The target was a thioredoxin-like fold domain-containing protein from the Terrabacteria group.

Target sequence: MNIKLVQKIKLDGNSCRKSAKVLNELKELNLLDKIDEIIAADERQQSDSKGFDLAKKYNVSSAPFFIVEKEGTTKIYTAYYRFMKDVFNIIVSEEDEISEMMAQNPELDYI

Starting antibody Fv, numbered sequentially along each chain: VH: QVQLVQSGAEVKKPGASVKVSCKGSGYTLSDYFIHWVRQAPGQRLEWIGEIIPALGLAYYNQKFKGRVTLTVDISASTAYMELSSLRSEDTAVYYCAREDLSLLLGGGMAVWGQGTLVTVSS VL: DVVMTQSPLSLPVTPGEPASISCRSSQSLYSFFEYDALNWYLQKPGQSPQLLIYGASNRASGVPDRFSGSGSGTDFTLKISRVEAEDVGVYYCMQDSDDSITFGQGTKVEIK

All structures and binding effects described here, however plausible, were computed rather than measured.

## Trial 1: VH Phe33

VH phenylalanine 33, which lay in CDR-H1 against target Lys21 and Asn24, was changed to leucine. The leucine form was predicted to grip the target less tightly, and the starting design remained the parent. Leucine only grazed Lys21, and the binder shifted, losing two salt bridges to that lysine. The aromatic ring probably helped hold it in place.

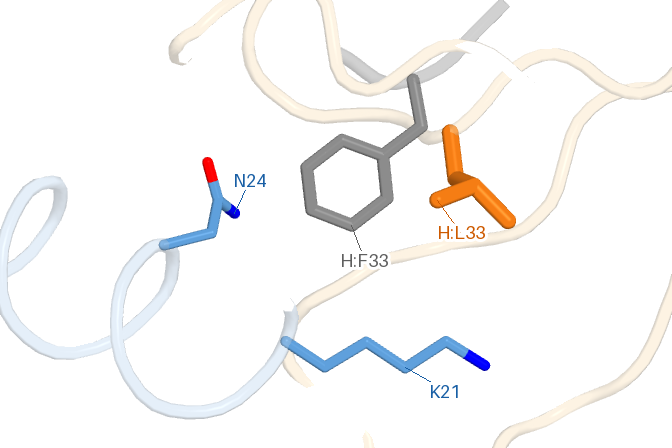
VH phenylalanine 33 (gray) to leucine (orange), with target Lys21 and Asn24 (blue). Dashes in these pictures mark polar contacts in a single prediction; only those that persist from model to model count as bonds in the text.

## Trial 2: VH Asp100

VH aspartate 100, a CDR-H3 residue without a stable target contact, was changed to proline. Relative to the parent, this strengthened the predicted association, and the variant became the new parent. In a shifted pose, proline met target Glu100, Ala103 and Gln104, while VH Leu103 gained target Glu25 and Tyr80. Removing a negative charge near an acidic surface may have let the loop settle.

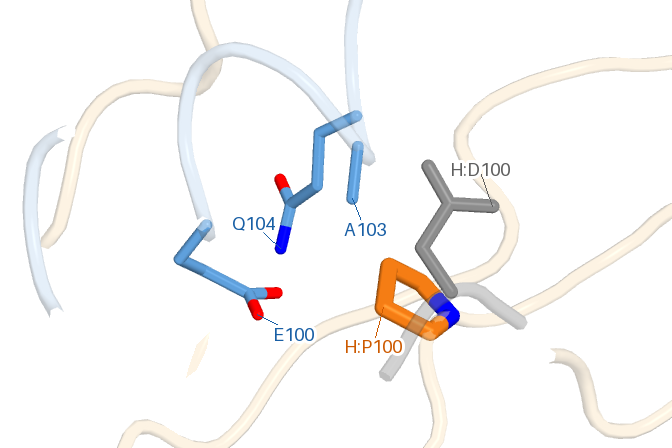
VH aspartate 100 to proline near target Glu100, Ala103 and Gln104, with the old binder overlaid on the new pose.

## Trial 3: VH Pro100

VH proline 100, resting against target Glu100, Ala103 and Gln104, was changed to isoleucine. Recognition was predicted to continue essentially unaltered, and proline was kept. Isoleucine contacted target Met101 instead, suggesting that the earlier gain owed more to losing aspartate than to proline's ring.

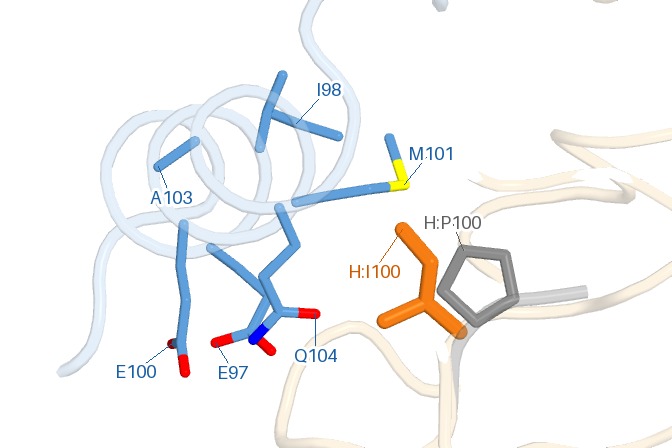
VH proline 100 to isoleucine, with target Glu100, Met101, Ala103 and Gln104.

## Trial 4: VH Leu105

VH leucine 105, which touched target Val92, Asp96, Glu97 and Glu100 from CDR-H3, was changed to isoleucine. On balance, predicted binding was unaffected, and leucine stayed. Isoleucine retained only Val92 and Glu100, but VH Glu99 regained its salt bridge to target Lys21, perhaps compensating.

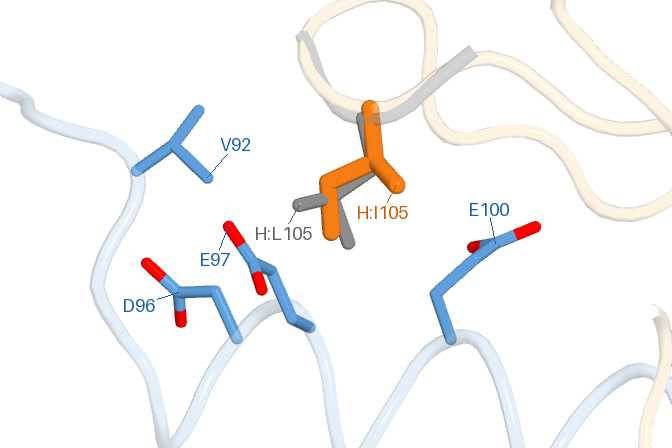
VH leucine 105 to isoleucine, with target Val92, Asp96, Glu97 and Glu100.

## Trial 5: VH Phe33 and Leu103

VH phenylalanine 33 to threonine was combined with VH leucine 103 to tryptophan. Both original residues touched target Lys21, and the leucine also reached Val22, Glu25 and Tyr80. Introducing the pair gave far looser modelled binding. Neither replacement held a target contact. Threonine was plausibly too small and tryptophan too bulky, although their effects were not separated.

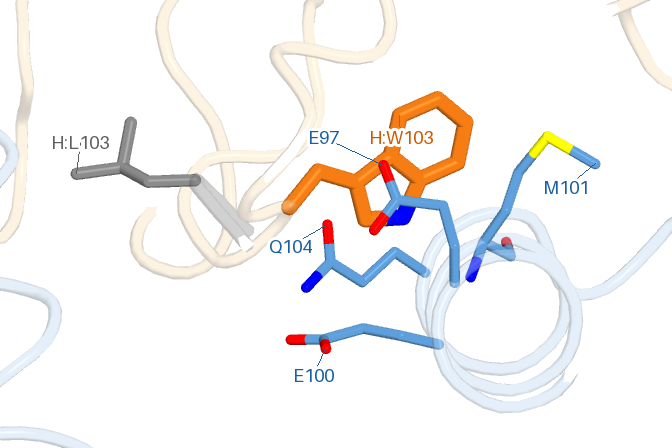
VH leucine 103 to tryptophan near target Glu97, Glu100, Met101 and Gln104, with the old binder overlaid on the new pose.

## Trial 6: VH Tyr59 and VL Tyr54

VH tyrosine 59 to arginine accompanied VL tyrosine 54 to tryptophan. The former tyrosine, in CDR-H2, hydrogen-bonded to the target's Ser15 backbone and covered Cys16, Arg17 and Ala20; the latter, in the framework, touched target Gln104. This form was predicted to grip far less tightly. Arginine retained only Arg17, and tryptophan lost contact. Placing a positive charge beside Arg17 may have contributed.

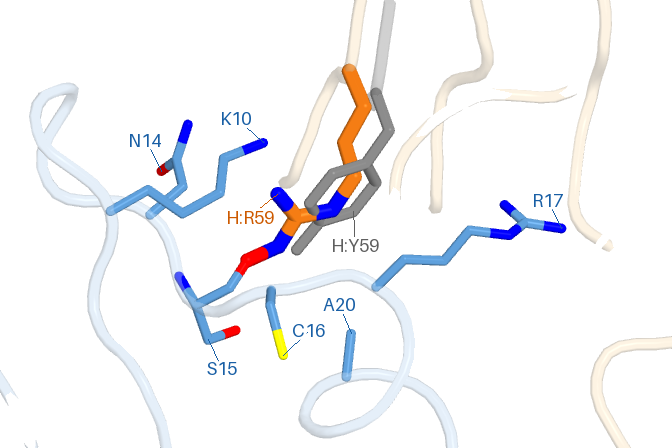
VH tyrosine 59 to arginine, with target Ser15, Cys16, Arg17 and Ala20.

## Trial 7: VH Leu55 and Tyr59

In CDR-H2, VH leucine 55 was changed to aspartate and VH tyrosine 59 to glutamate. The leucine had touched target Asn24, and the tyrosine Ser15 through Arg17 and Ala20. Relative to the parent, the predicted association weakened greatly. Aspartate found no stable partner, while glutamate formed a salt bridge with target Lys10. That bridge apparently could not replace the packing lost across both positions.

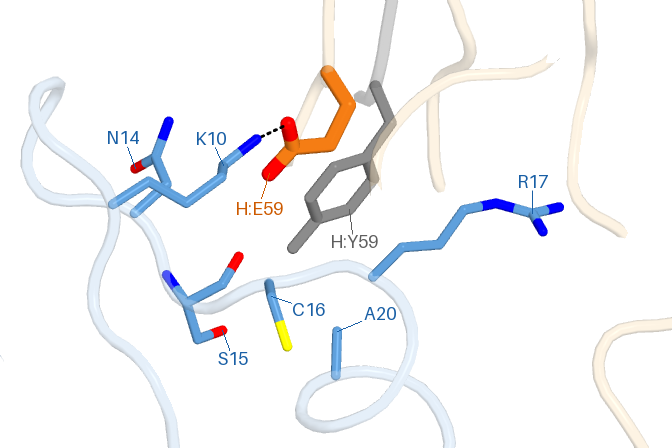
VH tyrosine 59 to glutamate, with target Lys10, Ser15, Arg17 and Ala20.

## Trial 8: VH Gly106

VH glycine 106, in CDR-H3 and only lightly touching target Glu100 and Gln104, was changed to aspartate. Recognition was predicted to deteriorate. Aspartate made no lasting contact, and the pose shifted. Repulsion from the acidic target surface or reduced backbone freedom could have been responsible.

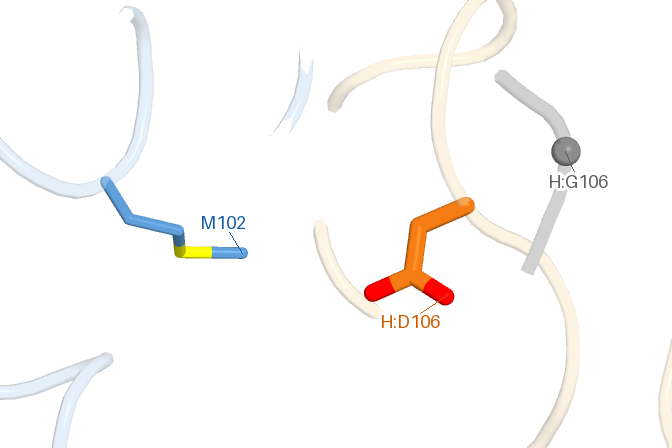
VH glycine 106 to aspartate, with target Met102.

## Trial 9: VH Leu103 and VL Tyr54

VH leucine 103 to methionine was paired with VL tyrosine 54 to aspartate. The leucine had nestled among target Lys21, Val22, Glu25 and Tyr80, and the tyrosine against Gln104. The net result was poorer predicted binding. Methionine kept only the Lys21 contact and a backbone hydrogen bond to Glu25, while aspartate disengaged. Either loss of packing might have mattered.

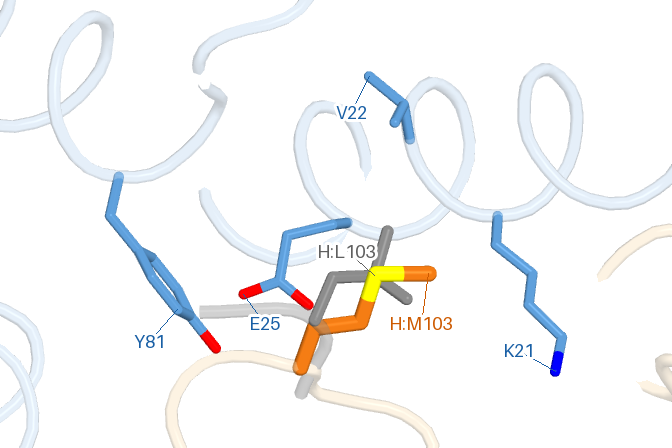
VH leucine 103 to methionine near target Lys21, Val22 and Glu25, with the old binder overlaid on the new pose.

## Trial 10: VH Phe33

VH phenylalanine 33, lying against target Lys21, was changed to tyrosine. Introducing the hydroxyl left computed binding roughly steady, and phenylalanine was retained. Tyrosine kept Lys21 and hydrogen-bonded to target Glu25, although some contacts elsewhere disappeared. Alongside the leucine and threonine variants, this suggested that the ring was the useful feature.

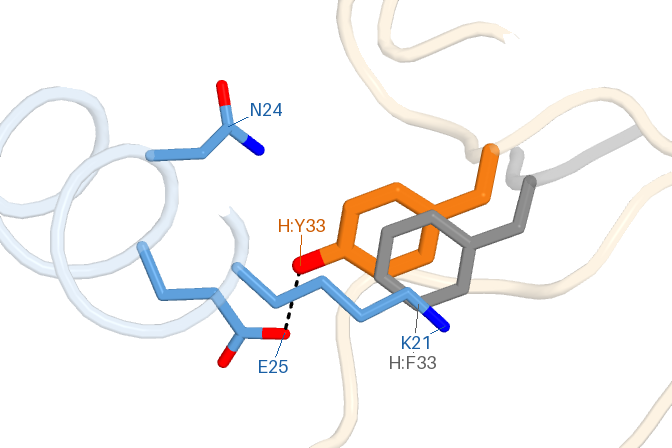
VH phenylalanine 33 to tyrosine, with target Lys21, Asn24 and Glu25.

## Trial 11: VH Glu50 and VL Ser97

VH glutamate 50 to tryptophan, in CDR-H2, accompanied VL serine 97 to aspartate, in CDR-L3. The glutamate had formed salt bridges with target Arg17 and Lys21, whereas the serine merely brushed Lys18. This form was predicted to grip less tightly. Tryptophan leaned on Arg17, and aspartate paired with Lys18. The lost glutamate bridges probably outweighed the new one, though neither change was tested alone.

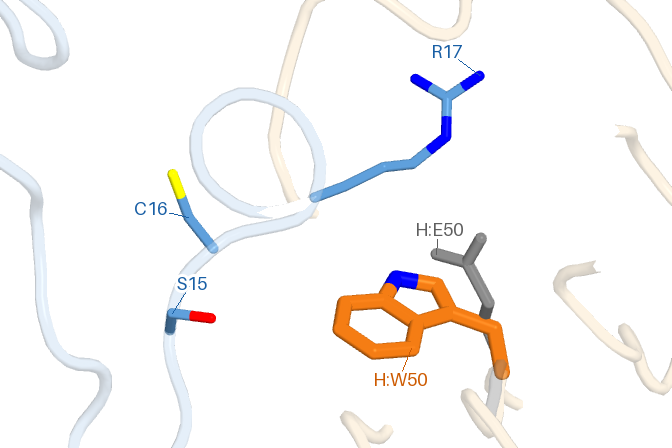
VH glutamate 50 to tryptophan near target Ser15, Cys16 and Arg17, with the old binder overlaid on the new pose.

## Trial 12: VH Leu103

VH leucine 103, seated among target Lys21, Val22, Glu25 and Tyr80, was changed to phenylalanine. Relative to the parent, this weakened the modelled association. Phenylalanine left that site for target Val92. As tryptophan had also vacated it, the site seemed ill suited to large rings at this position.

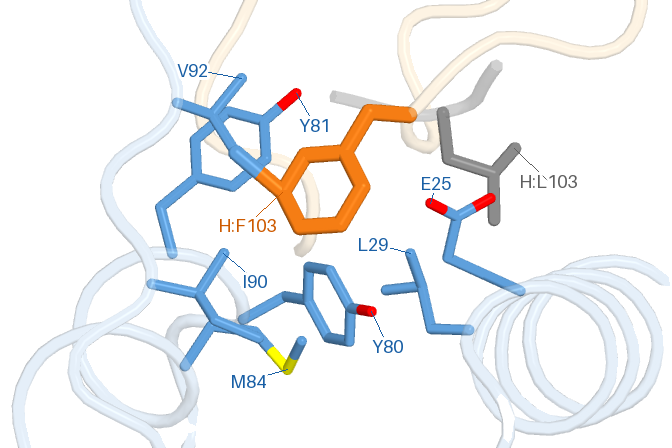
VH leucine 103 to phenylalanine near target Glu25, Tyr80 and Val92, with the old binder overlaid on the new pose.

## Trial 13: VH Leu101

VH leucine 101, which skimmed target Asn24, Glu25 and Glu28 from CDR-H3, was changed to serine. Recognition was predicted to improve, and the change was carried forward. Serine hydrogen-bonded to Glu28, and VH Leu104 gained contact with Glu25. A small hydroxyl group likely suited this polar helix face better than a loosely placed hydrocarbon.

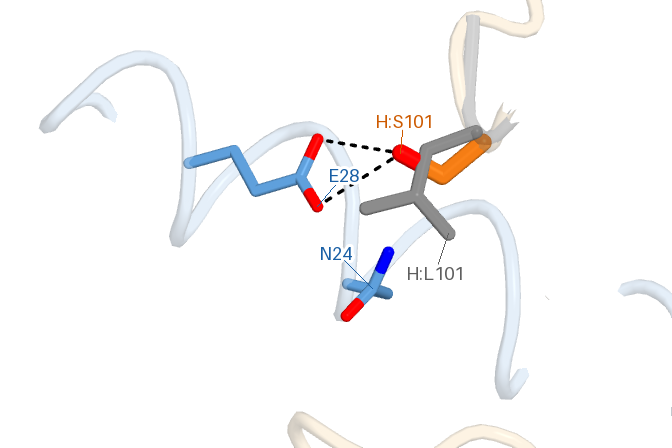
VH leucine 101 to serine, with target Asn24 and Glu28.

## Trial 14: VL Ser97 and Ile101

In CDR-L3, VL serine 97 was changed to leucine and VL isoleucine 101 to alanine. The originals had marginal contact with target Lys18 and Arg17, respectively. The overall result was improved predicted binding, and both changes were kept. Their own contacts remained marginal, but VL Asp98 gained a salt bridge to Lys18, while VL Asp99 lost a backbone hydrogen bond to Arg17. These contacts did not clearly explain the gain, and neither change could be credited alone.

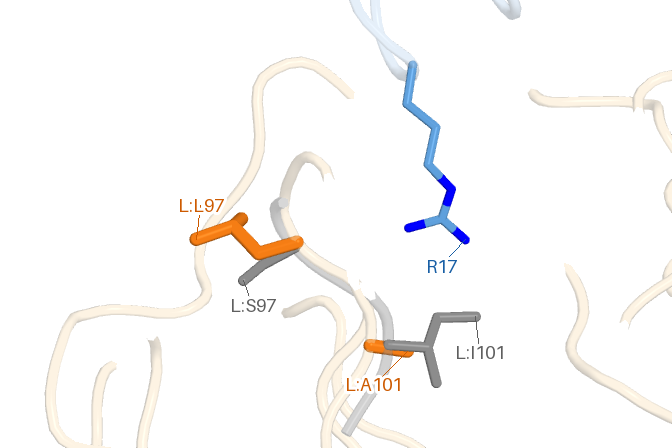
VL serine 97 to leucine and isoleucine 101 to alanine, with target Arg17.

## The final design and the target's preferences

The best design carried VH Pro100 and Ser101 with VL Leu97 and Ala101. It was predicted to bind far better than the starting design, through a confidently modelled interface.

Final sequences: VH: QVQLVQSGAEVKKPGASVKVSCKGSGYTLSDYFIHWVRQAPGQRLEWIGEIIPALGLAYYNQKFKGRVTLTVDISASTAYMELSSLRSEDTAVYYCAREPSSLLLGGGMAVWGQGTLVTVSS VL: DVVMTQSPLSLPVTPGEPASISCRSSQSLYSFFEYDALNWYLQKPGQSPQLLIYGASNRASGVPDRFSGSGSGTDFTLKISRVEAEDVGVYYCMQDLDDSATFGQGTKVEIK

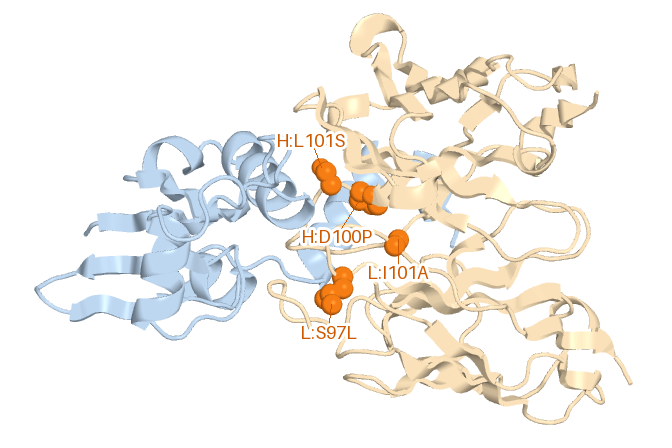
The final complex, with the target pale blue, the binder pale orange and the changed side chains as orange spheres.

The predictions favored acidic residues facing the target's basic patch of Arg17, Lys18 and Lys21, supplied by VH Glu50 and VL Asp96 and Asp98. Beside them, they favored a ring at VH 33 and retention of VH Leu55 and Tyr59, although the latter two were changed only in paired trials. The surface around target Val22, Tyr80 and Tyr81 was covered by VH Leu103 and by the unvaried VH Leu104 and VL Phe32, Phe33 and Glu34.

Within CDR-H3, the predictions favored proline or isoleucine at VH 100, serine at 101, leucine at 103, and leucine or isoleucine at 105. They disfavored aspartate at VH 100 or 106, large rings at VH 103, and combinations that removed VH Glu50 or replaced VH Tyr59 with a charged residue.